# Side-chain replacements in a nanobody against a bacterial four-helix bundle protein

An arginine projects from a helix of the target, a bacterial four-helix bundle protein, and meets all three binding loops (CDRs) of the starting nanobody. All structures and binding outcomes described here come from computation rather than measurement.

Target sequence: MKNFIHKKLVSERWFKLRFCEQMANIGAEIGRAINWRKRKNYEYSAKAVERALELLYLTIEDSKNRKHLKELTRLRELLIDYFYFDNVYGSSDEFWEKYFFAFNYAARNN

Starting binder sequence: DVQLQASGGGSVQAGGSLRLSCVASQNDFDFGLAGWYRQVPGSQRERVALILYGVTEYAGSVEGRFTISRDNAKNSIYLQMNNLKPEDSAVYYCRALDDGDYWGQGTQVTVSS

Predicted starting complex, target first:
Amino acid sequence: MKNFIHKKLVSERWFKLRFCEQMANIGAEIGRAINWRKRKNYEYSAKAVERALELLYLTIEDSKNRKHLKELTRLRELLIDYFYFDNVYGSSDEFWEKYFFAFNYAARNN
Amino acid sequence: DVQLQASGGGSVQAGGSLRLSCVASQNDFDFGLAGWYRQVPGSQRERVALILYGVTEYAGSVEGRFTISRDNAKNSIYLQMNNLKPEDSAVYYCRALDDGDYWGQGTQVTVSS
């Protein structure tokens, strides 16, 4: 019960963010996951990935993001491929840093 | 039902260039997540290039020589291949993810010494 109530409060705050801010926060978690993995702390890396995917789920559920739905679902698939499967799409740490950089820039400079 | 049609392969001397094209059969097809892959018989299929909404990634062996691009007005993606080497010889496949995972039929690239 407390996890459900906490989840509801988190989603309400999340939906108040602009799309670029939501994406920048997802990118921060992906950046943490990459850094923890480089430090060979696979537990903390996995937790950061889980948080990123939870935020991405909320971002997909946010009605203001309807026009971004194809991008968001493709993003989810590519992240899952990279972090949990065999990376058959062929992304990399550098690819993800480049992808999220634009949202980071937009969220901080606008 | 979307079909991807790959073309532009052929035979070329080392140091030459080729431009591969991949055209979707649907006008509203979005190549937002797409790539080029290649396969030599007896080997696993290798990612050559990947694009996600303007961000690109390349295999190390082709970086600086190959360029993926997207033209939504023509329902197409391209692979510009410069300074080709014999080890680039392979069947090249385009791939795109939209409602499903779509593959082109492949186009042969042969680079001779």

Numbering runs sequentially along each chain, not by an antibody scheme. The arginine is target R74, which forms salt bridges with binder D30 and D98. Nearby, the target presents the helical residues L78, F95 and Y99 and a loop running from V88 to S92. Each round makes one replacement in the best design so far and is judged against that design.

1. Is L to Y at position 52 a neutral change for binding? No, it is predicted to be detrimental. Binder L52, in CDR2, rests against target F95, W96 and Y99, whereas the tyrosine variant has no reliable bound position. A polar hydroxyl may be hard to accommodate among these rings.

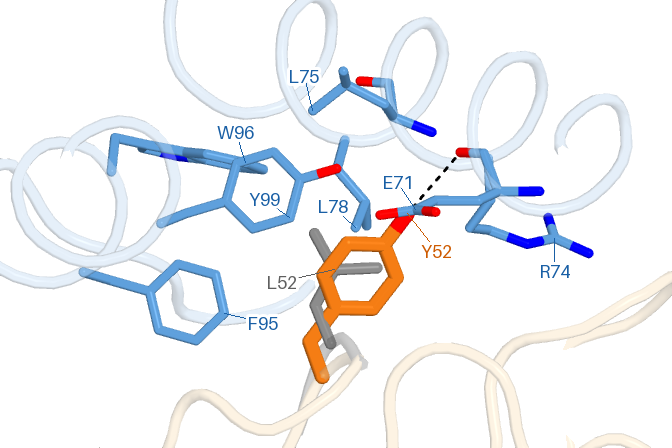
L to Y at position 52, with the old side chain gray, the new one orange and target residues, including F95, W96 and Y99, blue. In every panel, a dashed line is a polar contact in that particular model; the description keeps to bonds found in a majority of the models.

2. Does the variant with Y to P at position 53 gain or lose affinity? It is predicted to lose affinity. Binder Y53, in CDR2, lies against target E71 and R74 and hydrogen-bonds to R74. Proline cannot supply that side-chain bond and restricts the backbone, either of which could explain why no convincing complex emerges.

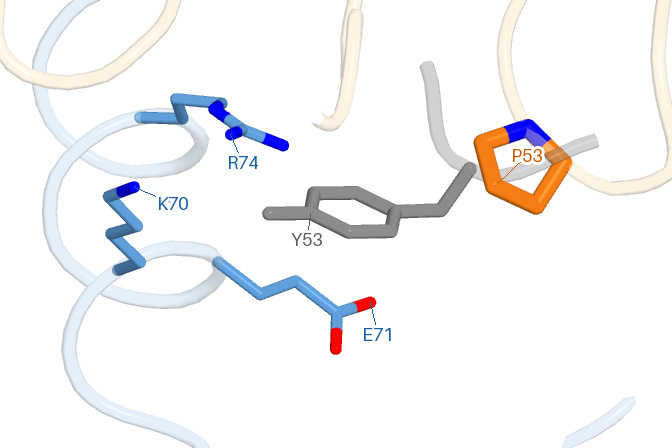
Y to P at position 53, beside target K70, E71 and R74.

3. In which direction does G to H at position 32 shift affinity? Downward, according to the prediction. Binder G32, in CDR1, only grazes target R74, and the histidine variant cannot be placed with confidence. A ring may crowd the arginine, or the loop may need glycine's flexibility.

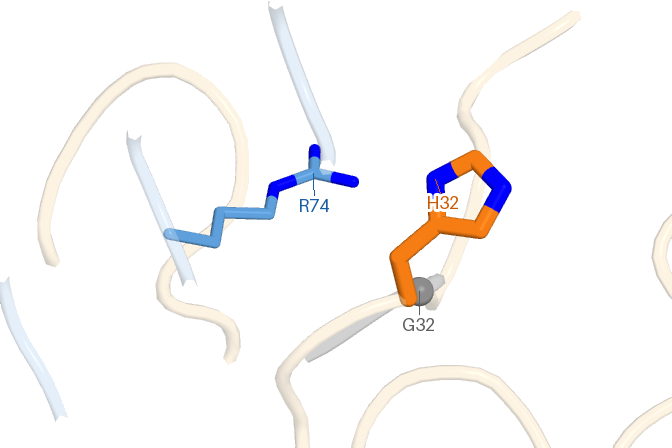
G to H at position 32 near target R74, with the variant laid onto the earlier design's pose.

4. Does E to N at position 57 make this a weaker binder? Yes, it is predicted to be weaker. Binder E57, in CDR2, hydrogen-bonds to target S92 and touches F95. With asparagine the binding arrangement is uncertain, perhaps because the shorter, neutral side chain cannot maintain those contacts.

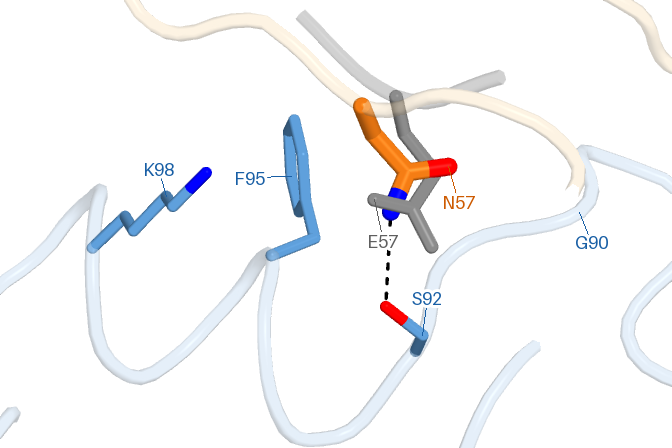
E to N at position 57, with target S92, F95 and K98.

5. Is L to F at position 52 expected to increase affinity? Yes, an increase is expected. Phenylalanine keeps leucine's contacts with target F95 and Y99, gives up W96, and reaches R74, L75 and L78. A larger nonpolar side chain seems to fill the space between the helices better. F52 is carried forward.

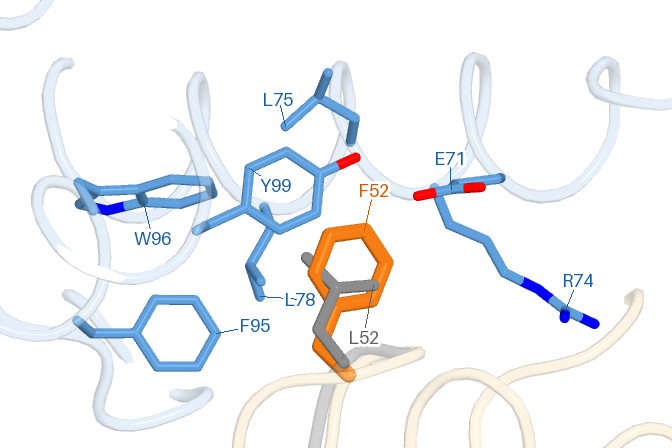
L to F at position 52, among target R74, L75, L78, F95 and Y99.

6. Is L to D at position 97 likely to hurt the interaction? Yes, it is predicted to hurt badly. Binder L97, in CDR3, touches target E77 and Y89 while its backbone hydrogen-bonds to R74. The aspartate variant finds no dependable fit, and repulsion from the negatively charged E77 is a plausible cause.

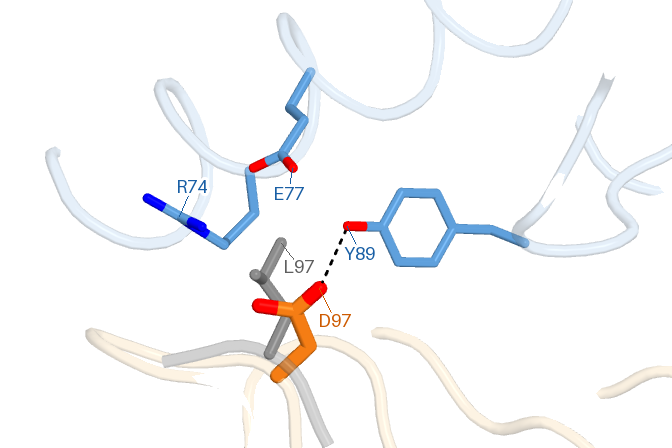
L to D at position 97, with target R74, E77 and Y89.

7. Is D to L at position 30 neutral as far as binding goes? No, the computed effect is severely detrimental. Binder D30, in CDR1, sits against target R74 and forms a salt bridge with it. Leucine has a similar shape but no charge, and it yields no trustworthy complex, which suggests that the charge pairing matters.

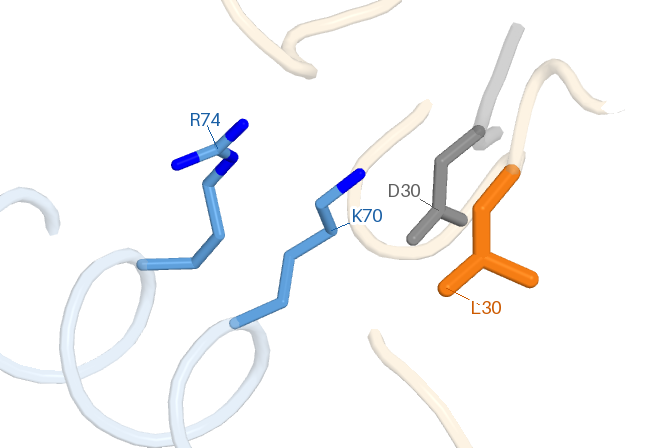
D to L at position 30, beside target K70 and R74.

8. With Y to F at position 53, does the binder gain or lose affinity? It loses a great deal of predicted affinity. Tyrosine contacts target E71 and R74, while the phenylalanine variant has no well-defined placement. Only the hydroxyl is removed, so its hydrogen bond to R74 is probably important.

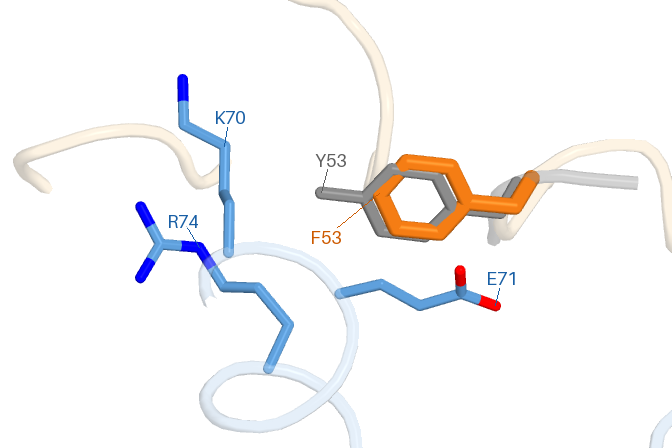
Y to F at position 53, with target K70, E71 and R74.

9. Which way does L to T at position 50 move affinity? Downward; a drop is predicted. Binder L50, in CDR2, leans on target F95, but threonine makes no lasting contact. The hydrogen bond from binder framework residue Y37 to the backbone of target Y89 also disappears. Threonine appears too short or too polar for this spot.

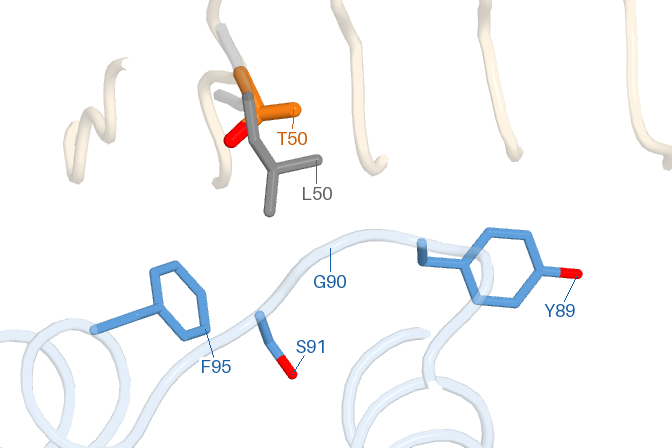
L to T at position 50, near target Y89, S91 and F95.

10. Does F to A at position 52 weaken the binder? Yes, modelled binding is far weaker. Binder F52 nestles among target R74, L75, L78, F95 and Y99, and the alanine variant has no credible bound arrangement. A lone methyl group presumably leaves this pocket mostly empty.

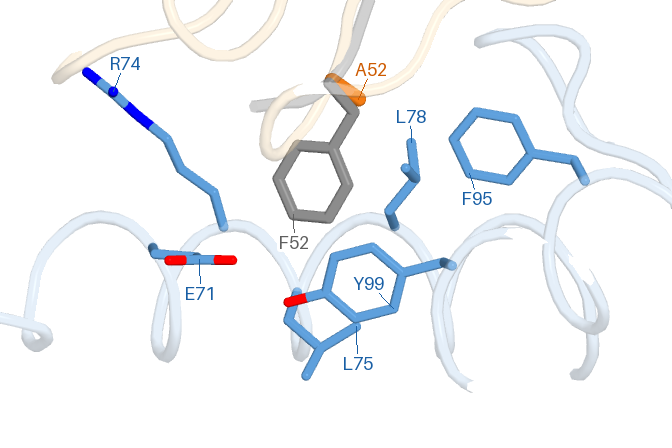
F to A at position 52, laid onto the earlier design's pose among target R74, L75, L78, F95 and Y99.

11. Should Y to N at position 53 raise affinity? No, a large decrease is expected. Tyrosine's packing against target E71 and R74 gives way to an unsettled complex. Asparagine can form hydrogen bonds, but it probably lacks both the reach to bond with R74 and the ring's broad surface.

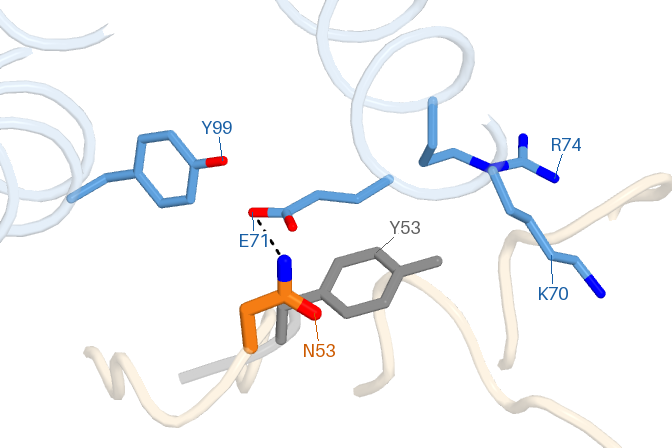
Y to N at position 53, with target E71, R74 and Y99.

12. Is T to Y at position 56 likely to harm the interaction? No, predicted binding stays about the same. Either residue at this CDR2 position hydrogen-bonds to target K98 through its backbone, so the side chain seems to matter little. The best design so far keeps T56.

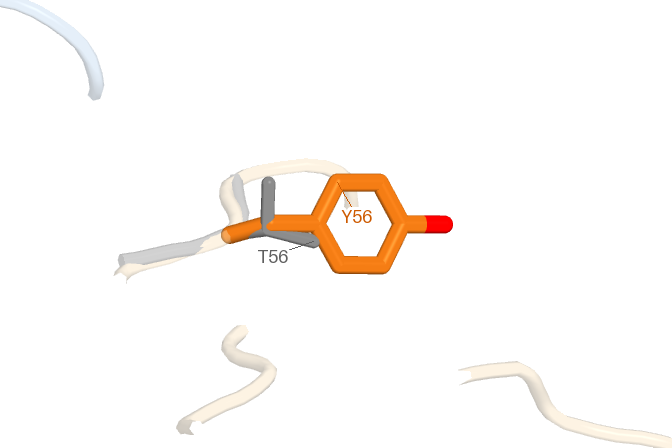
T to Y at position 56, with no target residue close enough to be drawn.

13. Is Y to H at position 53 a neutral replacement? No, it is predicted to be detrimental. Tyrosine lies along target E71 and R74, but with histidine the binder's placement is doubtful. The smaller ring, although aromatic and polar, may not reproduce the hydroxyl's bond to R74.

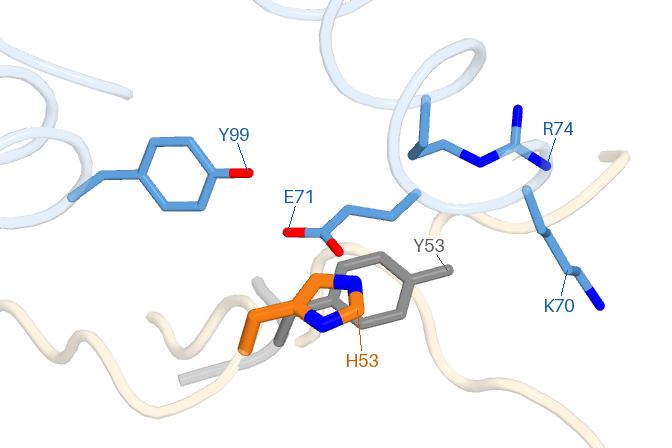
Y to H at position 53, near target E71, R74 and Y99.

14. Does F to W at position 52 gain or lose affinity relative to the best design so far? It loses affinity in the prediction. Tryptophan keeps phenylalanine's contacts and adds target E71 and W96. Elsewhere, binder D98 gains a backbone hydrogen bond to target R74, but binder D30 loses its packing and salt bridge there. Binder Y37 also loses its bond to target Y89, and binder E57 approaches the like-charged target E94. The bulky ring seems to fit at the expense of the surrounding interface.

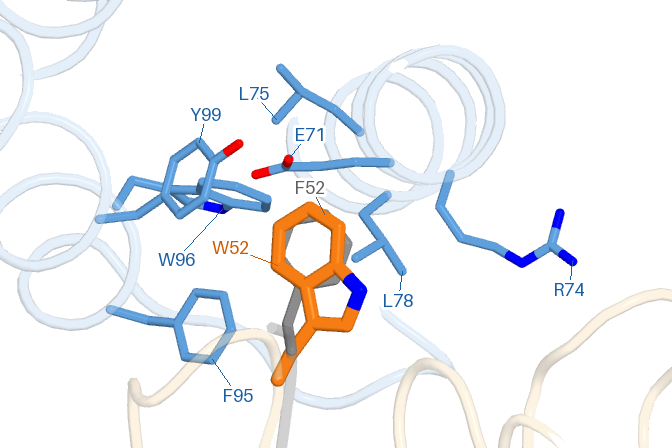
F to W at position 52, among target E71, R74, L78, F95, W96 and Y99.

15. In which direction does L to Y at position 50 shift affinity? Downward; it is expected to drop. Leucine touches target F95, whereas the tyrosine variant cannot be positioned reliably. Either the ring's bulk or its hydroxyl could be responsible, and this round does not separate them.

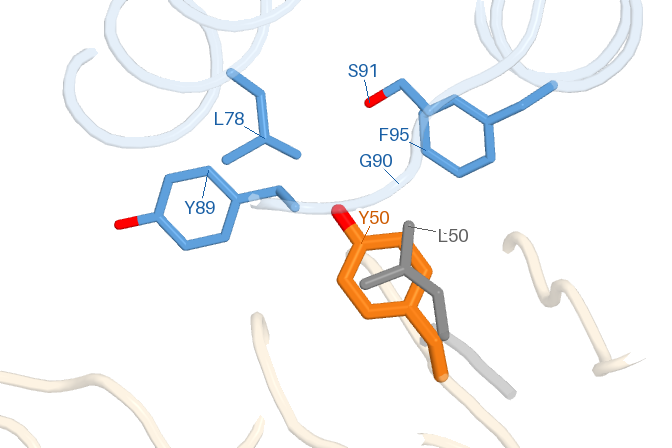
L to Y at position 50, with target L78, Y89, S91 and F95.

16. Does V to T at position 55 make this a weaker binder? No, it is predicted to make a stronger one. In CDR2, threonine meets the same target residues as valine: F95, K98 and Y99. Nearby, binder Y53 gains a hydrogen bond to the backbone of target E71 and stops packing against R74. A small loop adjustment may be the benefit, since the contacts at position 55 do not explain it. T55 is carried forward with F52.

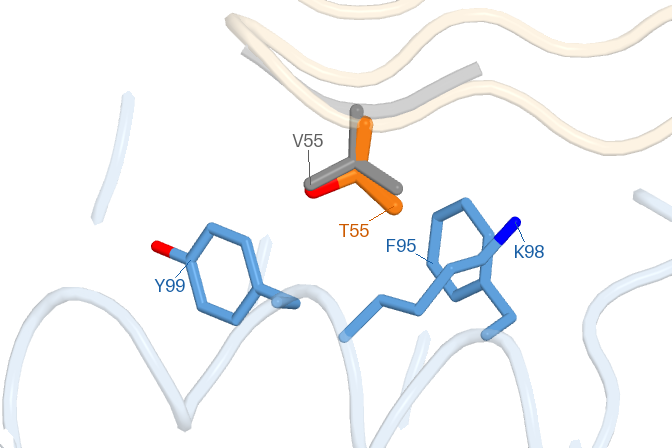
V to T at position 55, beside target F95, K98 and Y99.

17. Is L to F at position 50 expected to increase affinity? No, little change is expected. Phenylalanine retains contact with target F95 but not S91. Binder R47 and L97 gain contacts with target Y89, and binder Y53 again rests on target R74, without a net benefit. Since a ring is tolerated, the hydroxyl is the likelier problem in round 15. L50 stays.

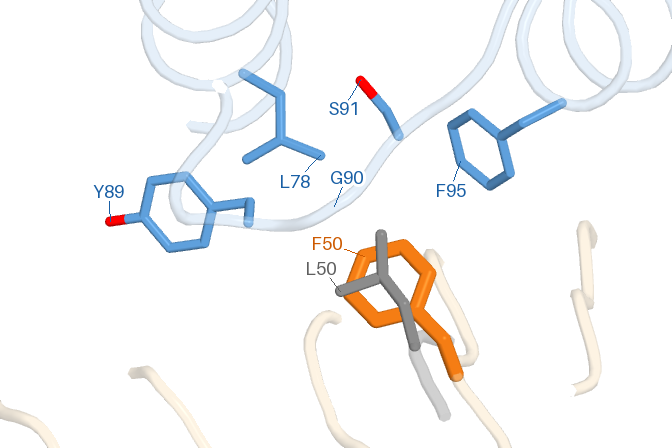
L to F at position 50, with target L78, Y89, S91 and F95.

18. Is L to N at position 97 likely to hurt the interaction? No, it is predicted to help greatly. Asparagine preserves the backbone hydrogen bond to target R74 and adds a hydrogen bond to target Y89. This apparently outweighs binder E57 coming close to the like charge of target E94. The contrast with similarly sized aspartate suggests that the site suits a polar group without a negative charge. N97 is carried forward.

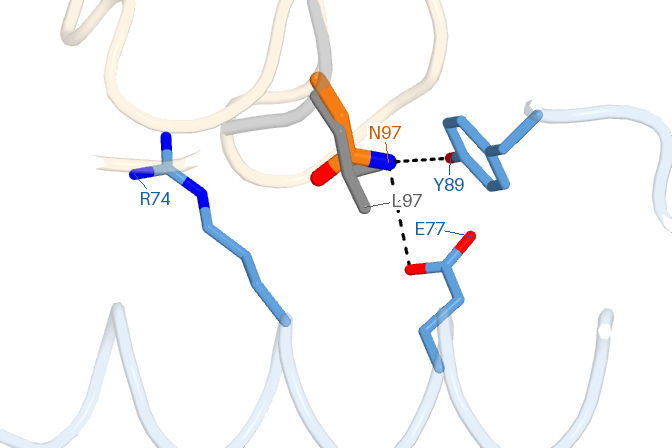
L to N at position 97, with target R74, E77 and Y89.

19. Is F to Y at position 52 a neutral change for binding? No, it is predicted to be highly detrimental. Tyrosine occupies phenylalanine's pocket and hydrogen-bonds to the backbone of target E71 and L75. Binder L33 trades target R74 for F95, and binder N97 gains packing against target Y89. However, hydrogen bonds from binder D30 to target R74 and from binder Y37 to target Y89 are lost. Accommodating the hydroxyl may displace the binder, which would fit round 1 as well. F52 stays.

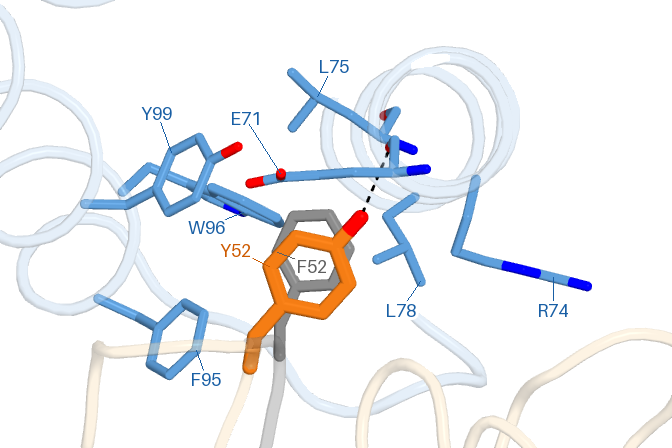
F to Y at position 52, among target E71, R74, L75, L78, F95 and Y99.

The best design overall comes from round 18 and combines L to F at position 52, V to T at position 55 and L to N at position 97. Its predicted binding is far better than that of the starting nanobody, and its interface is modelled with confidence.

Final binder sequence: DVQLQASGGGSVQAGGSLRLSCVASQNDFDFGLAGWYRQVPGSQRERVALIFYGTTEYAGSVEGRFTISRDNAKNSIYLQMNNLKPEDSAVYYCRANDDGDYWGQGTQVTVSS

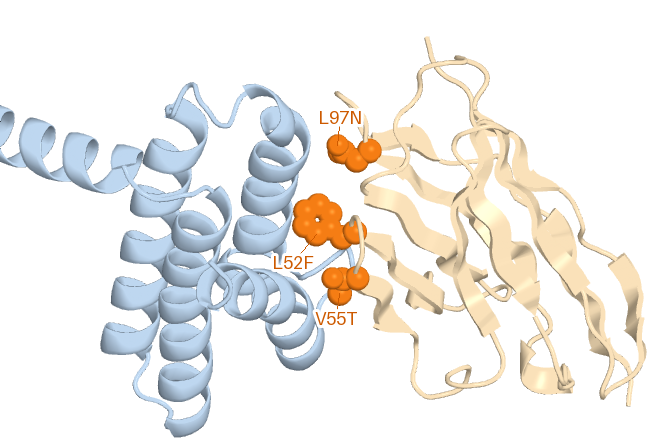
The whole final complex, with the target pale blue, the binder pale orange and the side chains that differ from the start as orange spheres.

The predictions favor a binder that surrounds target R74 with polar partners and fills the adjacent nonpolar pocket. Around the arginine, they favor binder D30 for its salt bridge and Y53 for its ring and hydroxyl, with glycine preferred to histidine at position 32. Binder D98 also pairs with target K70 and R74, although no round tests it. In the pocket, binder position 52 does best with phenylalanine: leucine and especially alanine appear too small, tryptophan too large, and tyrosine's hydroxyl disruptive.

Around target F95, the predictions favor leucine or phenylalanine at binder position 50, threonine over valine at 55, and glutamate over asparagine at 57. Position 56 binds through its backbone and accepts threonine or tyrosine. Beside target E77 and Y89, they favor a neutral amide at binder position 97. The changes to avoid are a negative charge at 97, a hydroxyl at 50 or 52, the loss of D30 or Y53, and bulk that adds local contacts while breaking polar bonds elsewhere.